The target, a MarR family winged helix-turn-helix transcriptional regulator from Pandoraea: MRADDSAGVSAAQAGVLFYLLHHDDALVGEVGAALHLSPSSMTGLANRMVNAGLLARHADAVDGRATRLSVTAAGRKAITRAREVLAELNARLHADFSEAELTVVARWLGNLQTQFPTDE

The starting minibinder, 69 residues long: MSELIKKLIAIYIGLISMLVILLFVFRFGGSEDEEEEEELLVFMRGYIHYLQIELEEVEREIREEEEEE

The binder's first helix lies along the target's L102, A106 and L109. Its second covers target A12, F18, H22 and the stretch from A34 to L37. Every statement about binding here is inferred from computed structures, and nothing has been measured. Each variant changes binder residues in the incumbent, the best design so far, and is compared with it.

What does V42->T do? In the second helix, V42 rests against target A12, L35 and L37.

Prediction: The calculation sees little difference, so the incumbent stays. Threonine keeps A12 and L35 but loses L37. Its valine-like shape probably makes up for its polarity.

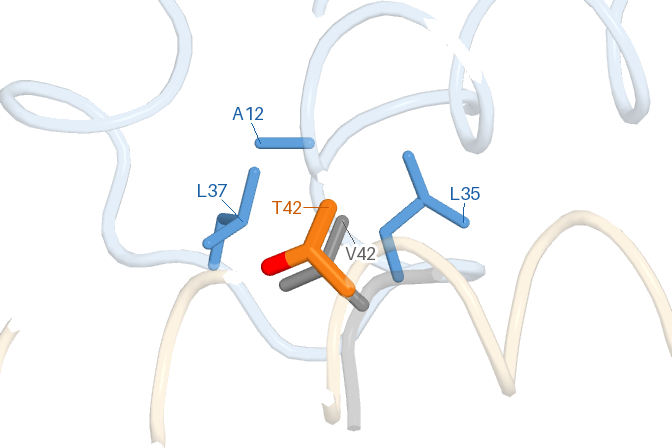
V42->T beside target A12, L35 and L37, with the old side chain gray, the new one orange and target residues blue. Only one of the repeated predictions is pictured each time, with dashes for its possible hydrogen bonds; a bond that most other predictions lack is treated as absent in the text.

What about L23->R, at a first-helix position with no steady target contact?

Prediction: This variant comes out far ahead and becomes the incumbent. R23 only grazes target F116, while the helix's other end gains contacts: binder S2, I5 and K6 with target E99, T103 and L102, respectively. The whole helix may sit better, since the arginine's own contact explains little.

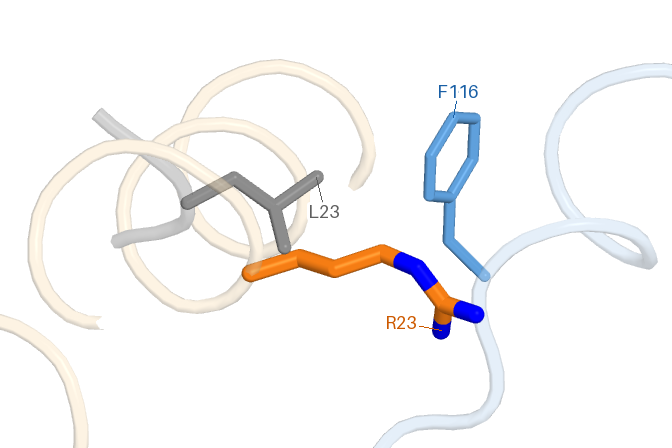
L23->R near target F116.

How does K6->S/E54->Y fare? K6 touches target H94 and L102 and makes a backbone hydrogen bond with N90, while E54 hydrogen-bonds to target H22.

Prediction: The pair is strongly disfavored, and no reliable binding arrangement emerges. Serine lacks lysine's reach and tyrosine lacks glutamate's carboxylate, so either could be responsible.

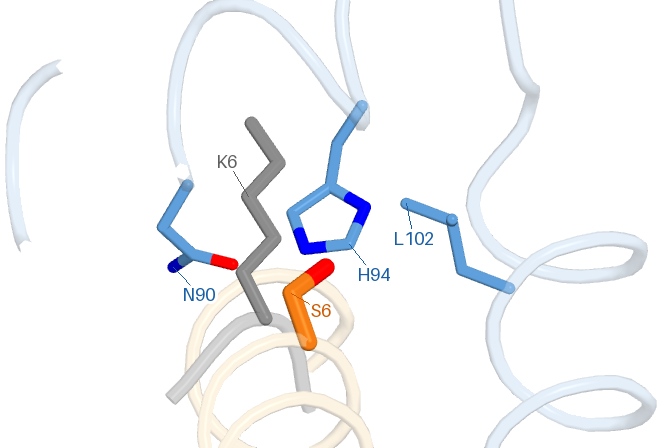
K6->S laid onto the incumbent's pose, with target N90, H94 and L102.

What happens with Y12->N/Q52->E? Y12 lies across target L109, G110 and Q113, and Q52 hydrogen-bonds to target T118.

Prediction: The variant is far inferior by the score. Neither new residue holds a steady contact, and binder I5 loses target L102 and T103. Asparagine probably cannot cover the surface the ring did, though the added charge at 52 may also matter.

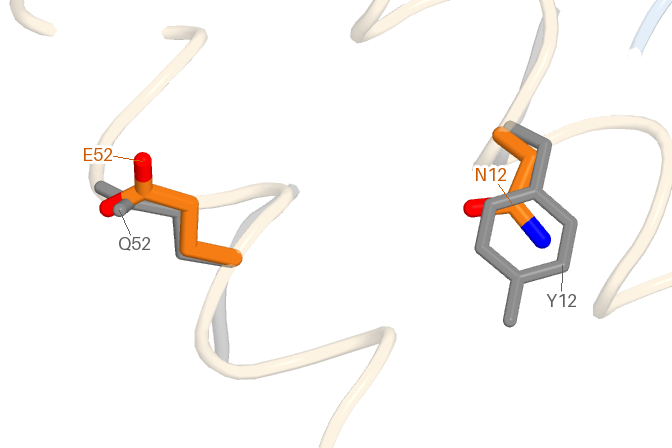
Y12->N/Q52->E, with no target residue close enough to draw.

And I9->L/Y12->I? I9 nestles among target H94, L102, V105, A106 and L109, next to Y12's patch.

Prediction: The calculation strongly disfavors this pair. The binder shifts, leaving L9 against target E99 and L102, and I12 against A106. Both remain hydrophobic, which suggests that shape matters here too.

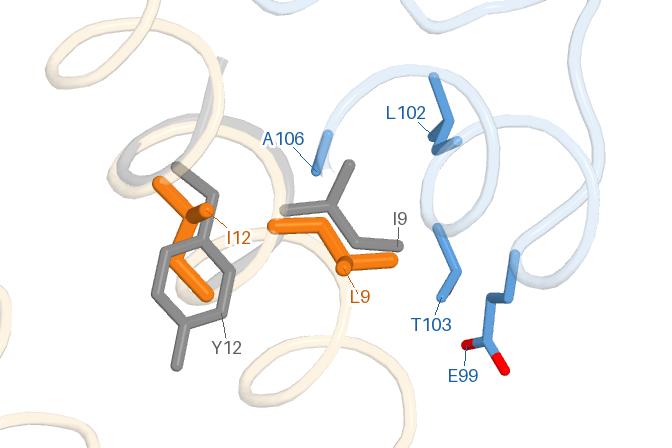
I9->L/Y12->I with target E99, L102, T103 and A106.

Where does I48->L/Y50->N land? I48 only brushes target T118, while Y50 contacts target F18, L21 and H22 and hydrogen-bonds to R83.

Prediction: It lands far behind, with no dependable model of the complex. Losing a ring that combines nonpolar contact with a hydrogen bond is the likelier cause, though the pairing prevents certainty.

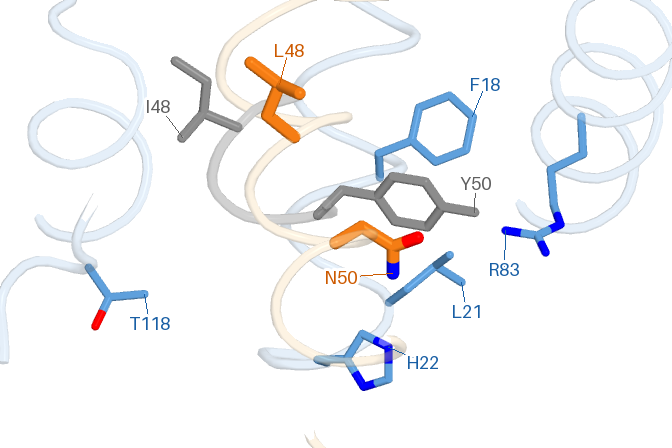
I48->L/Y50->N with target F18, L21, H22, R83 and T118.

What comes of I16->T/Y47->L? I16 leans on target L112 and Q113, and Y47 on target F18.

Prediction: These changes are expected to impair binding. L47 still meets F18. T16 touches L109 and hydrogen-bonds to Q113 but loses L112, perhaps a poor trade of nonpolar contact for a polar one.

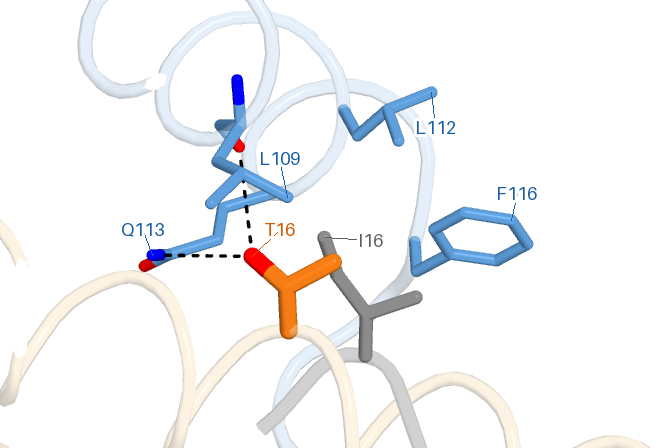
I16->T with target L109, L112, Q113 and F116.

How about I5->V/K6->F? I5 reaches target E99, L102 and T103, while K6 lies against H94 and L102.

Prediction: The variant falls far behind. V5 has no steady partner, F6 makes only glancing contacts, and binder I9 loses target H94 and V105. A shorter side chain beside a rigid ring may unseat this end of the helix.

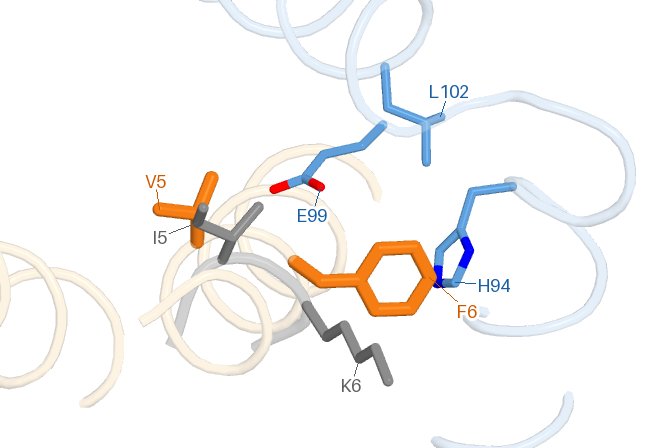
I5->V/K6->F with target H94, E99 and L102.

What is the effect of I16->N/L19->I? I16 contacts target L112 and Q113, and L19 contacts F116 and T118.

Prediction: The result is inferior by the score. N16 now meets target L109 and I19 meets Q113, each leaving its former partners. Losing nonpolar cover on L112 and F116 is a plausible cost.

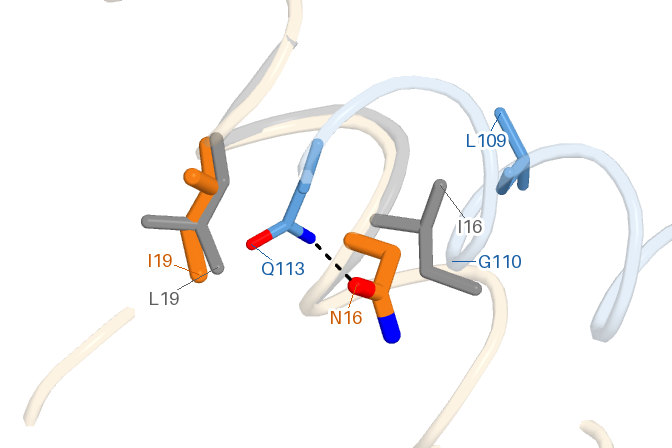
I16->N/L19->I with target L109, G110 and Q113.

What does R45->W bring? R45 lies against target L35 and H36 and hydrogen-bonds to H36.

Prediction: The score is about level, and the incumbent stays. Tryptophan touches the same residues without the hydrogen bond, so covering this surface seems sufficient.

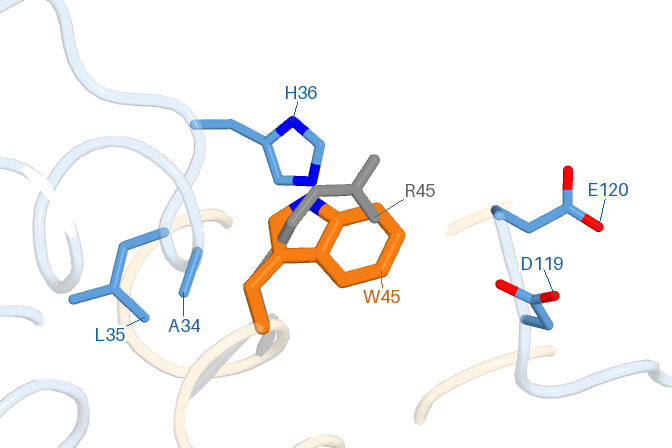
R45->W near target A34, L35 and H36.

What follows from F43->R? In the second helix, F43 sits against target A11, A14 and F18.

Prediction: The change is strongly disfavored, leaving no trustworthy placement for the binder. This nonpolar patch probably offers little to compensate a buried charge.

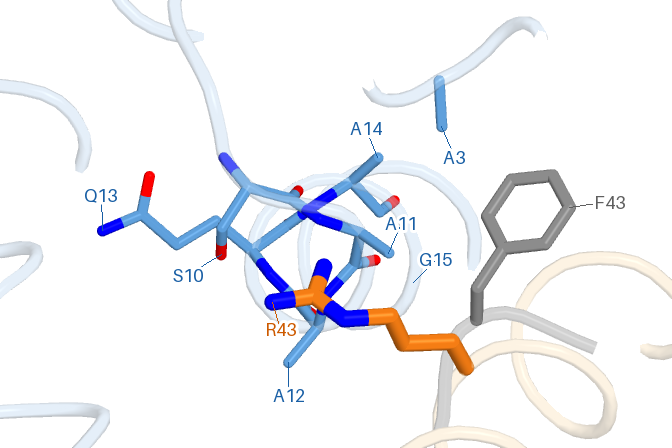
F43->R laid onto the incumbent's pose, with target A11, A12, A14 and G15.

How does S2->R/I9->N turn out? S2 touches target E99, and I9 occupies the patch around L102, V105 and L109.

Prediction: It is disfavored by the calculation. R2 finds no steady contact, the binder moves, and N9 merely skims target E99 and T103. An amide is probably a poor match for the hydrophobic patch.

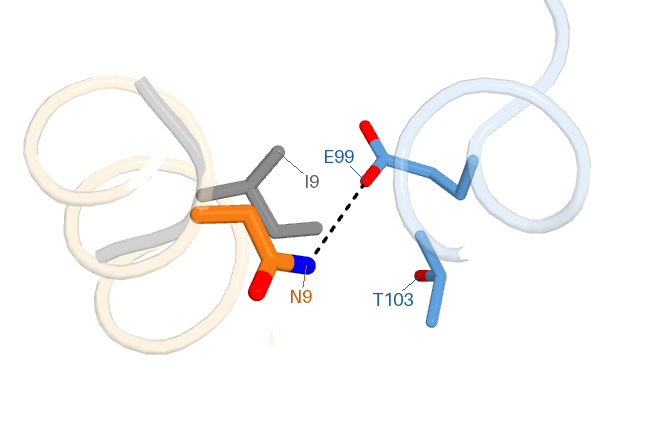
I9->N with target E99 and T103.

What about A10->D/R45->Y? A10 touches target N90, while R45 contacts L35 and hydrogen-bonds to H36.

Prediction: The pair is predicted to improve binding and becomes the incumbent, keeping R23. D10 retains N90 and adds a hydrogen bond to target H94, while Y45 covers L35 and H36. Elsewhere, binder R23 forms a salt bridge with target E120, and I13 meets target L109. The new polar links may help, but neither change is tested alone.

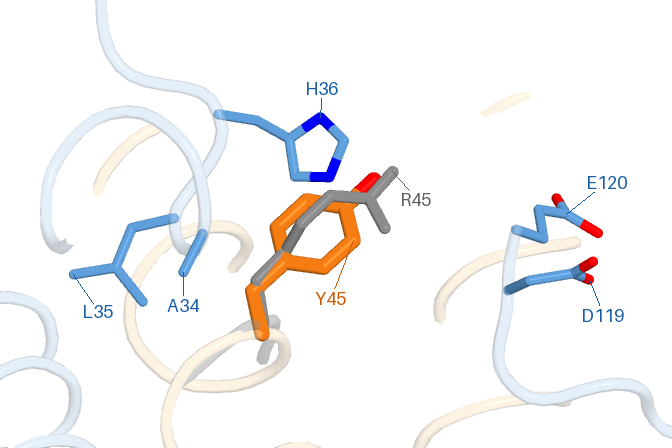
R45->Y near target A34, L35 and H36.

What does I9->V do? In this incumbent, I9 contacts target L102, V105, A106 and L109.

Prediction: The two are roughly tied, so I9 stays. V9 keeps V105 and A106, while binder L8 and I13 pick up target A106 and L93, possibly compensating for its smaller size. R23's salt bridge disappears, suggesting that it is not essential.

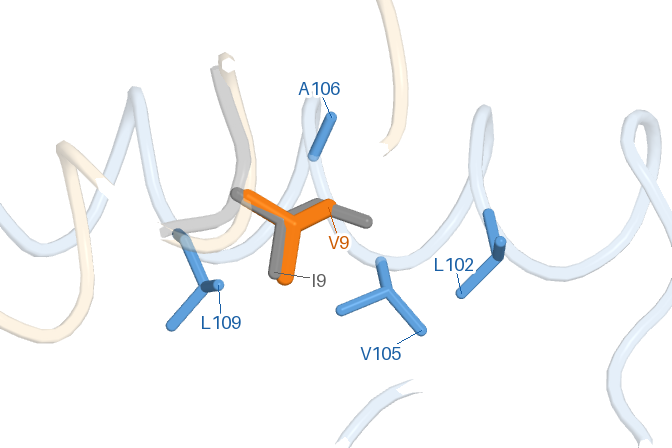
I9->V with target L102, V105, A106 and L109.

How does I16->Q/Y45->R compare? I16 now touches target L112, Q113 and F116, and Y45 covers L35 and H36.

Prediction: The variant comes out behind. R45 recovers its hydrogen bond to H36, but Q16 has no steady contact. Like threonine and asparagine, glutamine seems ill-suited to position 16, although each arrives with a second change.

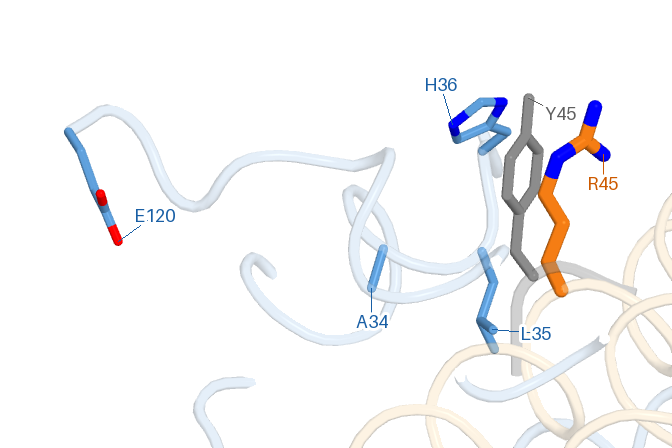
Y45->R near target A34, L35, H36 and E120.

What happens with R23->E/F26->Y? R23 touches target F116 and pairs with E120, while F26 has no steady partner.

Prediction: These changes are predicted to impair binding. Neither new residue engages the target, and binder I16 and Q52 lose target F116 and T118. Repulsion between E23 and target E120 may contribute.

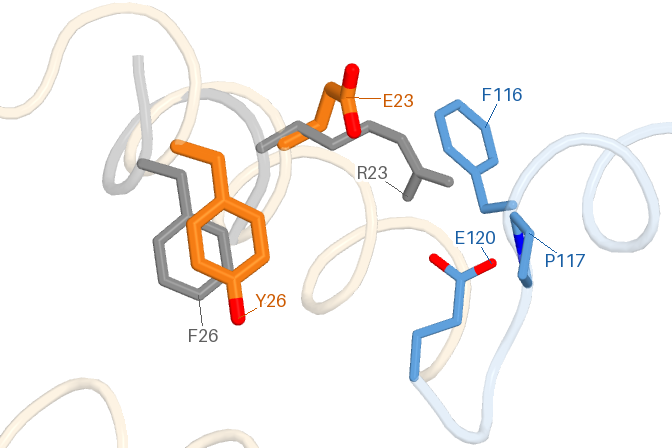
R23->E/F26->Y with target F116, P117 and E120.

And L15->Y? In the first helix, L15 only brushes target Q113.

Prediction: The variant is far inferior by the score. Y15 settles against Q113, but binder S2, I5 and I9 lose target E99, L102 and V105. The larger ring may lever the helix away from its seat.

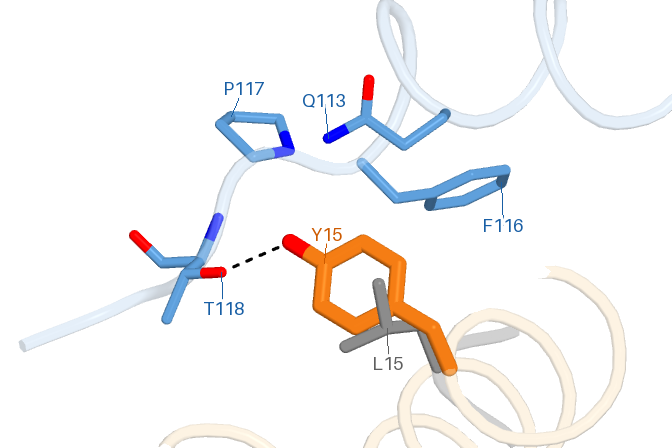
L15->Y with target Q113, F116, P117 and T118.

What comes of S2->H/Y12->W? S2 touches target E99, and Y12 spans L109, G110 and Q113.

Prediction: The pair is strongly disfavored. Both new residues keep those partners, yet binder K6 loses target L102 and I9 loses V105 and L109. Extra bulk at either position could be displacing the helix.

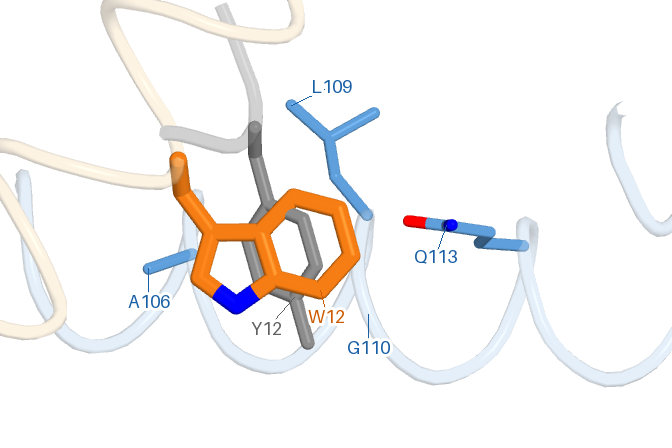
Y12->W with target A106, L109, G110 and Q113.

How does V42->T fare in the current incumbent, where V42 still meets target A12, L35 and L37?

Prediction: Again the calculation has no clear preference, and valine stays. Threonine keeps A12 and L35, so the L37 contact appears dispensable.

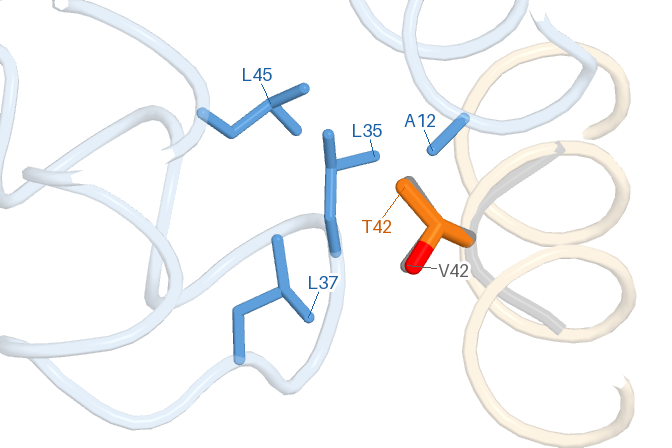
V42->T with target A12, L35, L37 and L45.

The overall best design carries A10->D/L23->R/R45->Y. Its modelled interface is confident, and it comes out far ahead of the start in the prediction.

Its sequence: MSELIKKLIDIYIGLISMLVILRFVFRFGGSEDEEEEEELLVFMYGYIHYLQIELEEVEREIREEEEEE

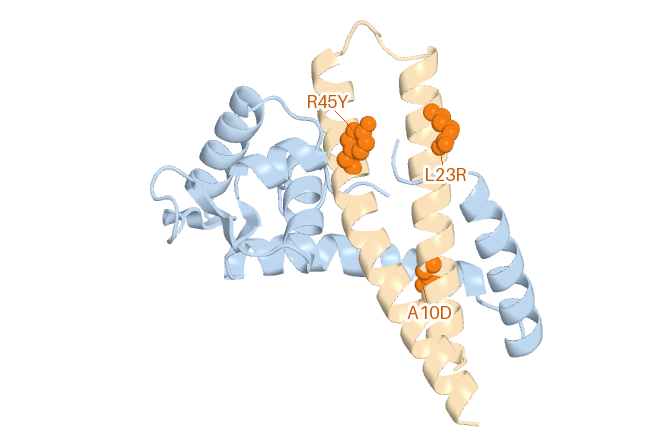
The final complex, with the target pale blue, the binder pale orange and the changed side chains as orange spheres.

For this target, the predictions favor a closely fitted, mostly nonpolar first helix. Binder I5 and I9 cover the target's L102 to L109 stretch, with valine also accepted at 9. Y12 lies over target G110, and I16 and L19 reach toward target L112 and F116. Polar residues flank this strip: K6 and D10 near target H94, and R23 near target E120. Arginine at 23 gives the clearest gain from a single change.

On the second helix, the predictions favor aromatic F43 and Y50 around target F18. Binder E39, H49 and E54 supply hydrogen bonds to target S10, A34 and H22, respectively, though their separate value is untested. Position 42 accepts valine or threonine, and 45 accommodates arginine, tryptophan or tyrosine.

The clearest things to avoid are arginine at 43 and tyrosine at 15. Paired changes also argue, less firmly, against polar residues at 9 and 16, an acid at 23, and replacing K6, Y12 or Y50.